# Fitting a nanobody around a tryptophan

A tryptophan sat on a helix of the target, a eukaryotic polysaccharide biosynthesis domain-containing protein, with an isoleucine one turn before it and a lysine one turn after. The starting nanobody was modelled across this helix, and each variant was made from the working design, the best one up to that point. All structures and effects described here came from computation, and none was measured in an experiment.

Target sequence: MAMRLPSADELEQLEDIEKQWAVKAMHHAETYFKLISAIDPRQLRLTNIDDEILKDFEETFPEIDVVHLDEEQFKSPAGKEKWRNFVNKYEKRVNEFNFGSLIRIDCREDYTEQNTMFGVRMQFYAIEIARNKKGLNDSLRQKK

Starting nanobody: EVQLVESGGGLVQAGGSLRLSCVASGITLSNYLMAWYRQPPGNERDWVATIQGSSTVYADSVKGRFTVSRDNAKNTLYLQMNSLEPEDTATYYCWDFAWDIWGQGTLVTVSS

A model of the two together, with the target as the first chain:
């Protein structure tokens, strides 16, 4: 089937599905945000293979600015294909690799509706491991 | 390569039942949010049902008649359609939300 522009009704239905995805991922995001606000994010391990994930991410996506994400690099057809290939490598190596997750667009801000993107757990891990190890989440701790 | 392939469509009399299948290759379906859509002849594509984990949601027009399920061992999504009506005539598609992957569709025709 060839891709088509969605109708107005299809756009409304897609928005409802995104809300369903967000609700199921929201508890994970709330727990994570409390954690990086309470402890030193640089010391946080998200998986047992964080170093490998970070190396793979930096080699695969040198163009991605983890400070402020460009949604086109995630949601475009080309971005989705590249990310799907990355994510699938971890199917048997990372528990919950494809669970629904919420990803902050700008690492300097909270999970607000405007600052939140839908993704899968491996995308979340790649981005947040990079953010934590580069000190980009340190300022969230200082906001208490 | 990632594919979703629907099957199980055909001609059925009103009041009858069909089970549609969507077999995935190149992607493991478990835990992804998956949906069924349908496109009636000459009309826009309509949402039918969504499944994520054990959670399911249905369009009002199919509640109580259609059931979506997933068999992770076979990497297959199902749509059980009961009490079919002529208005259910459509091409049925399965869809993956995360990667925006559509199947090719399977035609269901319900005769009165």
């Amino acid at each position: 089937m060839a891709m088509r522009l969605p109708s107005a009704d299809e756009l409304e239905q897609l928005e409802d599905i995104e809300k369903q995805w967000a609700v199921k991922a929201m508890h994970h995001a709330e727990t994570y945000f409390k954690l990086i606000s309470a402890i030193d994010p640089r010391q946080l391990r998200l998986t047992n293979i964080d170093d490998e994930i970070l190396k793979d991410f930096e080699e695969t996506f040198p163009e991605i600015d983890v400070v402020h994400l460009d949604e086109e690099q995630f949601k475009s057809p080309a971005g989705k294909e590249k990310w799907r290939n990355f994510v699938n490598k971890y199917e048997k190596r990372v528990n919950e690799f494809n669970f629904g997750s919420l990803i902050r667009i700008d690492c300097r801000e909270d999970y607000t509706e405007q600052n939140t993107m839908f993704g899968v757990r491996m995308q979340f891990y790649a981005i947040e491991i990079a953010r934590n190890k580069k000190g980009l989440n340190d300022s969230l701790r200082q906001k208490k | 390569e990632v594919q979703l392939v629907e099957s199980g469509g055909g001609l059925v009399q009103a009041g009858g039942s069909l089970r549609l299948s969507c077999v995935a290759s190149g992607i493991t379906l478990s835990n992804y949010l998956m949906a069924w859509y349908r496109q009636p002849p000459g009309n826009e594509r309509d949402w039918v049902a969504t499944i994520q984990g054990s959670s399911t949601v249905y369009a009002d027009s199919v509640k109580g008649r259609f059931t979506v399920s997933r068999d992770n061992a076979k990497n297959t999504l199902y749509l059980q359609m009961n009490s079919l009506e002529p208005e259910d005539t459509a091409t049925y598609y399965c869809w993956d939300f995360a990667w925006d992957i559509w199947g090719q569709g399977t035609l269901v025709t319900v005769s009165s």

Numbering is sequential along each chain and follows no antibody scheme. The tryptophan was target W21, and binder L33 and F97 rested against both it and target I17. The binder's first loop, CDR1, also reached a target loop around N98, while CDR2 faced target K24 and CDR3 laid W99 against the helix carrying target W83.

## The hydrophobic contacts and the N98 loop

In this binder, N31M+F97T was predicted to reduce binding. Binder N31 had hydrogen-bonded to target N98 and touched F99, while binder F97 had covered target I17, E18 and W21. Methionine lacks asparagine's amide, and threonine offers much less surface than an aromatic ring. The variant could not be placed reliably on the target, and either replacement may have been responsible. Neither was kept.

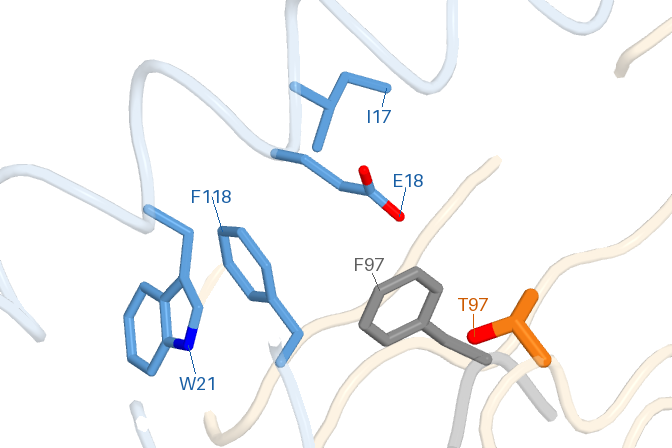
F97T near target I17, E18, W21 and F118, with the old side chain in gray, the new one in orange and target residues in blue. These views use one predicted model apiece and draw its polar contacts as dashes; the text counts only contacts that most of the models share.

Here is what N31D did: it sharply lowered predicted affinity, so it was dropped. No dependable binding arrangement emerged. Aspartate is nearly the same shape as asparagine, but it is charged and its side chain cannot donate a hydrogen bond. The spot beside target N98 and F99 therefore seemed to suit a neutral amide.

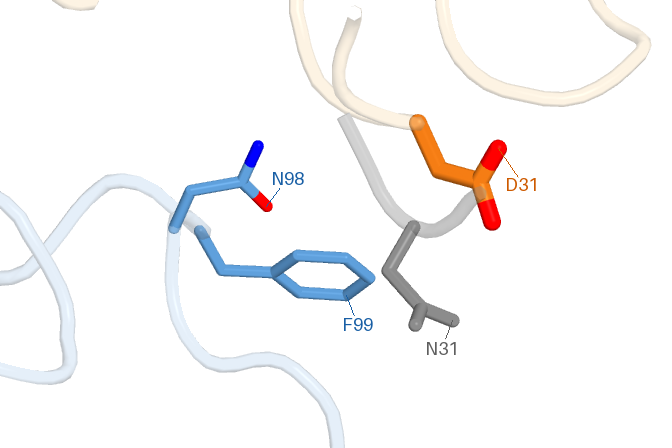
N31D beside target N98 and F99.

The S55R+W99F variant's predicted affinity fell steeply, and the starting design stayed. Binder S55 had hydrogen-bonded to target K24, and binder W99 had spread across target K80, W83, R84, V87, V120 and Q123. Arginine may have repelled the lysine, and phenylalanine may have left part of that broad surface uncovered. The variant's position on the target was uncertain, and the two effects could not be separated.

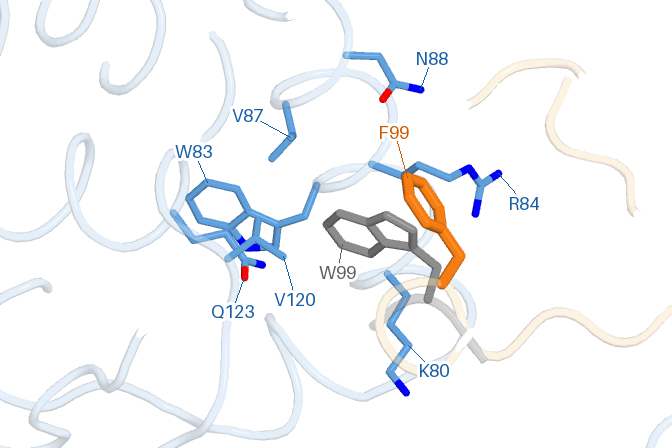
W99F, with the variant laid onto the earlier design's pose, among target K80, W83, R84, V87, N88, V120 and Q123.

With A35E, the binder was expected to hold the target less strongly. Binder A35, at the end of CDR1, had made no consistent target contact, and the variant had no clear docking position, so the contacts offered no explanation. A longer, charged side chain may have fitted poorly near target I17 and E18. Alanine was retained.

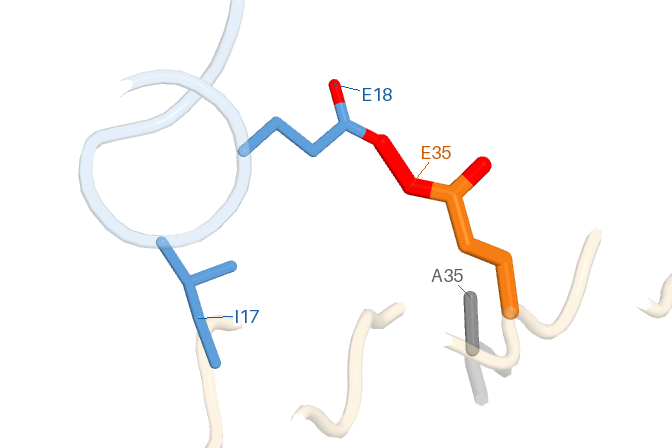
A35E with target I17 and E18.

In this binder, Y32R greatly reduced modelled binding and was discarded. Binder Y32 had leaned on target N98 and V120, whereas the arginine variant gave no trustworthy complex. A flat ring can lie against both an amide and a nonpolar side chain, and a flexible positive residue was probably a poor substitute.

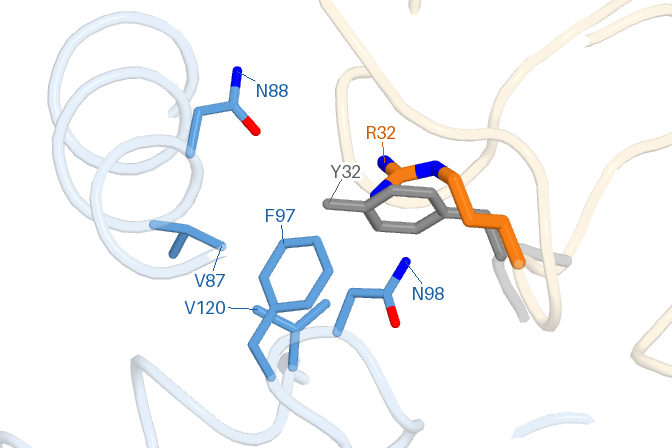
Y32R, superimposed on the earlier design's pose, with target V87, N88, F97, N98 and V120.

What T28R+A35P did was lower predicted affinity, leaving the working design unchanged. Binder T28 had rested against target E91 and hydrogen-bonded to it. Arginine could in principle pair with that glutamate, but the variant's placement was too uncertain to tell. Proline removes a backbone hydrogen-bond donor and may have disturbed the binder's strand, though neither replacement was tried alone.

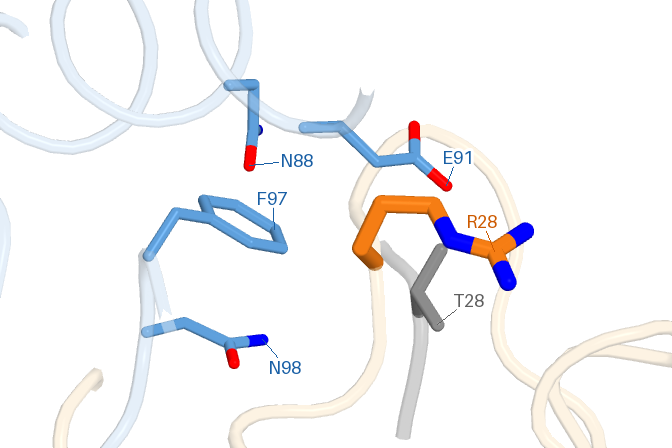
T28R near target N88, E91, F97 and N98.

## The basic residues K24 and R84

The S30R+S55D variant's predicted affinity increased, and it became the working design. Binder R30 kept the backbone hydrogen bond that serine had made to target N98. At binder position 55, a hydrogen bond to target K24 became a salt bridge, while elsewhere binder E44 lost its packing against target S7. The new charge pair was the most plausible source of the gain, but the two replacements were only tested together.

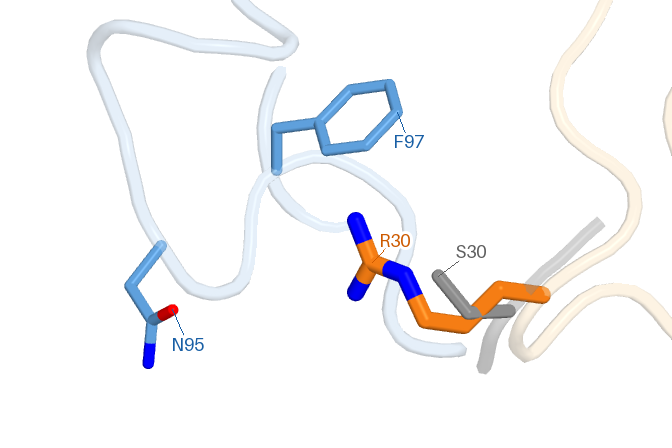
S30R with target N95 and F97.

Given I101F, the working design was expected to bind much less strongly. Binder I101 in CDR3 had only grazed target R84, yet the variant could not be docked convincingly. So light a contact did not explain the loss, although a rigid ring may have crowded the loop carrying binder W99. Isoleucine stayed.

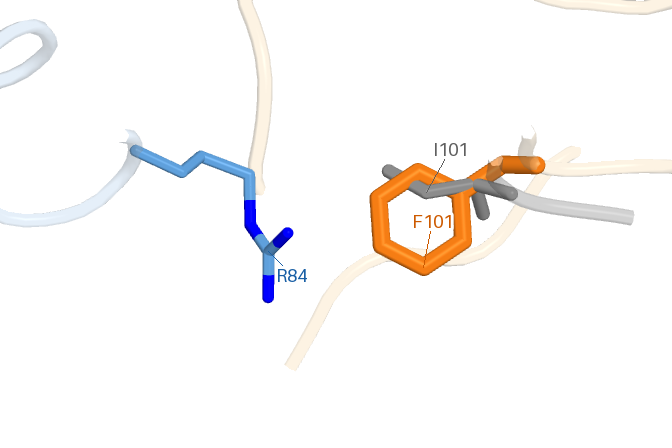
I101F next to target R84.

In this binder, G53D boosted predicted binding and was carried forward. Neither glycine nor aspartate at this CDR2 position touched the target consistently. However, neighbouring binder Q52 regained the contact with target K24 that it had made in the starting design. Aspartate may have steadied the loop or made its charge more welcoming to the lysine.

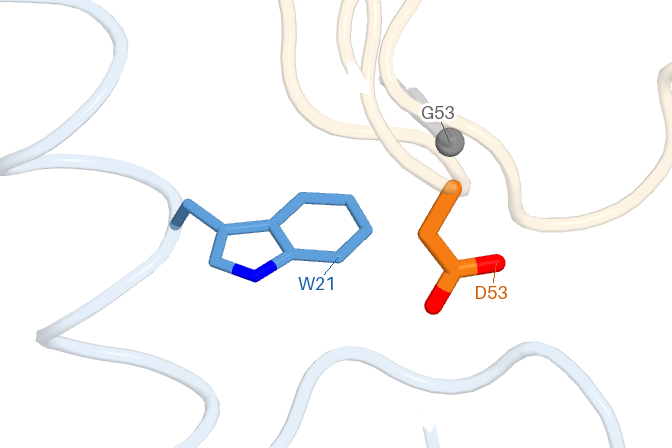
G53D with target W21.

Here is what D55Q did: it cut predicted affinity sharply. Binder D55 had lain against target K24 and formed a salt bridge with it. Glutamine made no lasting target contact, and binder Q52 lost its hold on K24 as well. This single replacement supported the idea that position 55 needed a negative charge more than simple polarity, and aspartate was kept.

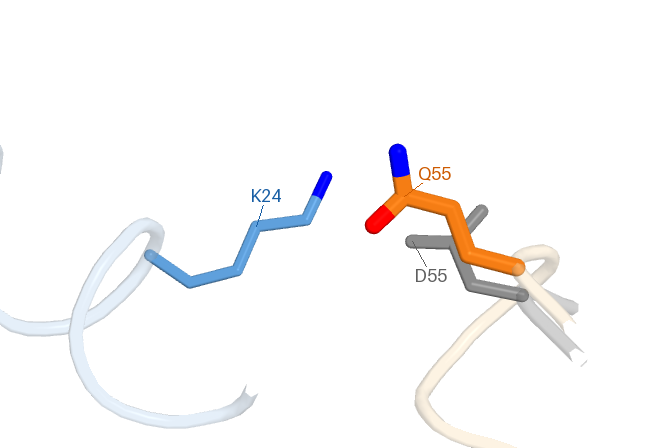
D55Q beside target K24.

## CDR1 and the helix face at I17, Q20 and W21

The M34I variant's computed affinity rose, making it the new working design. Neither side chain had a stable contact with the target, but framework residue D46 of the binder gained a hydrogen bond to target Q13. This CDR1 position usually points into a nanobody's core, so the stiffer, branched isoleucine may have helped indirectly by supporting the loop.

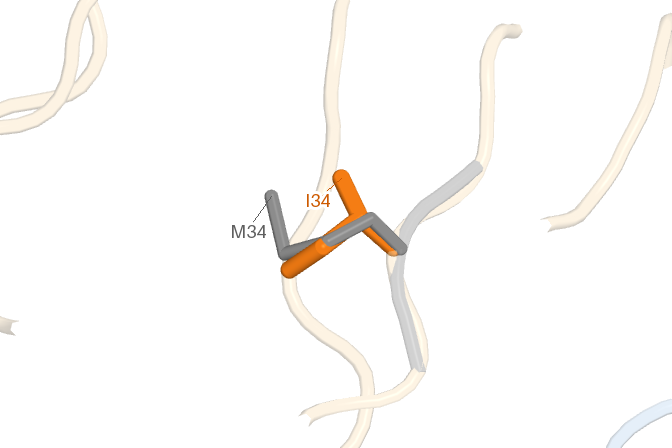
M34I in the binder, with no target residue close enough to be drawn.

Carrying L33W, the binder was predicted to bind far less strongly, and the replacement was dropped. Binder L33 had fitted against target I17, Q20 and W21, and tryptophan kept only I17 and W21. Binder W47 gained contact with target I17 as binder Y37 lost it. The hydrogen bonds from binder T50 to target Q20 and from binder D46 to target Q13 disappeared, and D46 ended up near the similarly charged target E10. The bulky ring probably shifted how the nanobody sat along the helix.

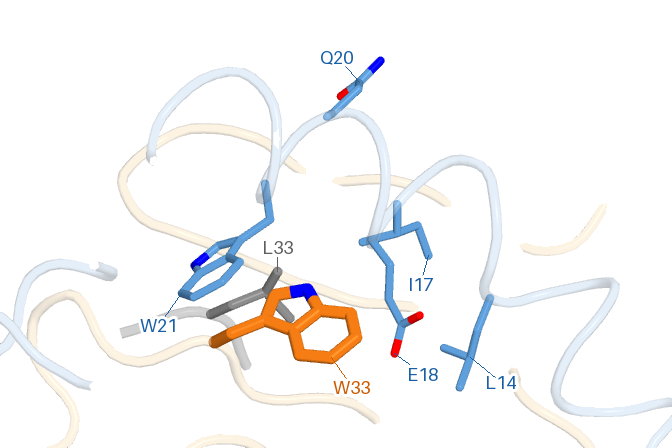
L33W among target L14, I17, E18, Q20 and W21.

In this binder, I27G+Y32V greatly weakened predicted binding and was set aside. Binder position 27 traded a faint contact with target R84 for one with N88, and valine only brushed target N98, where tyrosine had rested. Binder N31 and D46 lost their hydrogen bonds to target N98 and Q13 respectively, and binder L33 slipped off target Q20. A loop loosened by glycine, the missing ring, or both could have accounted for this.

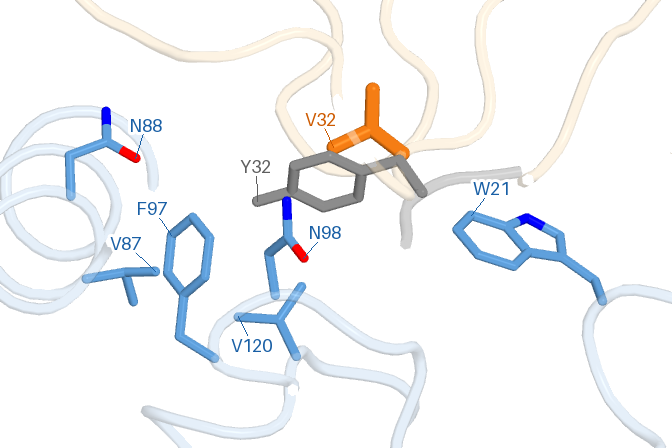
Y32V with target W21, V87, N88, F97, N98 and V120.

The effect of L33I was to lower predicted affinity, so leucine remained. Isoleucine still met target I17 and W21 but missed Q20. Binder A98 gained contact with target W21, and binder E44 was no longer close to the like charge of target E10. Against that, binder Y37 lost target I17, and binder D46 lost its bond to target Q13. Since the two side chains are the same size, the position of the branch appeared to matter.

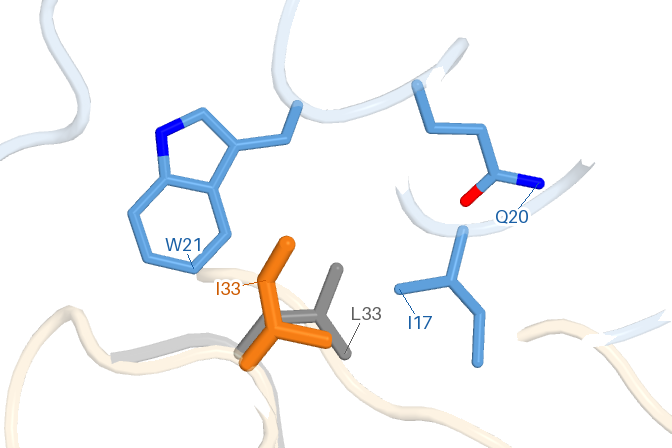
L33I against target I17, Q20 and W21.

The V57I variant's modelled affinity decreased, and it was not adopted. Binder V57 in CDR2 had just skimmed target Q20, and the larger isoleucine settled against it. The contacts did not explain the decline, a reminder that closer packing need not improve a design.

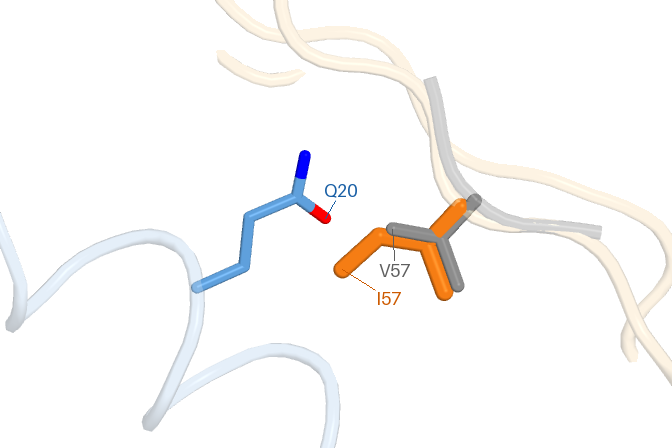
V57I beside target Q20.

With L33G, the binder was expected to hold the target far less strongly, and the working design stood. Glycine removed the side chain that had spanned target I17, Q20 and W21, and no credible complex was found. Together with the tryptophan and isoleucine variants, this suggested that the helix face favored both leucine's size and its shape.

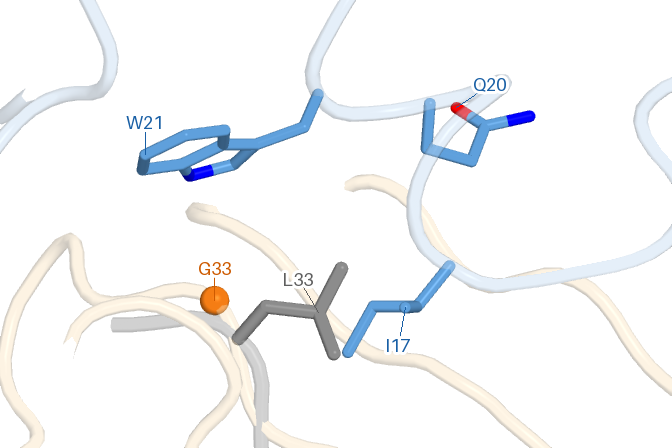
L33G with target I17, Q20 and W21.

## The whole interface

The best design overall carried S30R+M34I+G53D+S55D. It was predicted to bind far better than the starting nanobody, and its interface was modelled with confidence.

Final nanobody: EVQLVESGGGLVQAGGSLRLSCVASGITLRNYLIAWYRQPPGNERDWVATIQDSDTVYADSVKGRFTVSRDNAKNTLYLQMNSLEPEDTATYYCWDFAWDIWGQGTLVTVSS

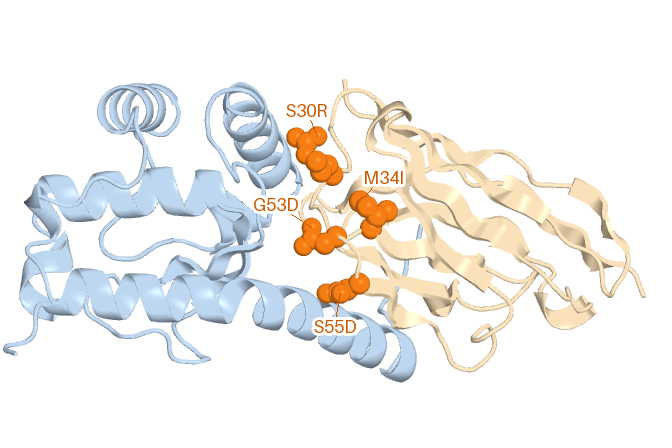
The whole final complex, with the target in pale blue, the binder in pale orange and the side chains that differ from the start as orange spheres.

The predictions favored a binder with a closely fitted hydrophobic centre. Binder L33 and F97 covered target I17 and W21, helped at I17 by binder Y37 and W95, while binder W99 lay across target K80, W83, R84, V87 and V120. The case for leucine at 33 was the most direct, since binder F97 and W99 were only replaced alongside other residues.

Around that centre, they favored a neutral amide at binder position 31 and tyrosine at 32 for the target's N98 loop, and aspartate at binder position 55 to pair with target K24. Binder D53 and I34 appeared to help indirectly, while R30 bonded through its backbone and had no separately shown benefit.

The predictions argued against putting aspartate at binder position 31, arginine at 32 or glutamate at 35, and against neutralizing 55. They also disfavored resizing or reshaping binder L33, and adding bulk at 57 or 101, where the existing side chains only just reached the target.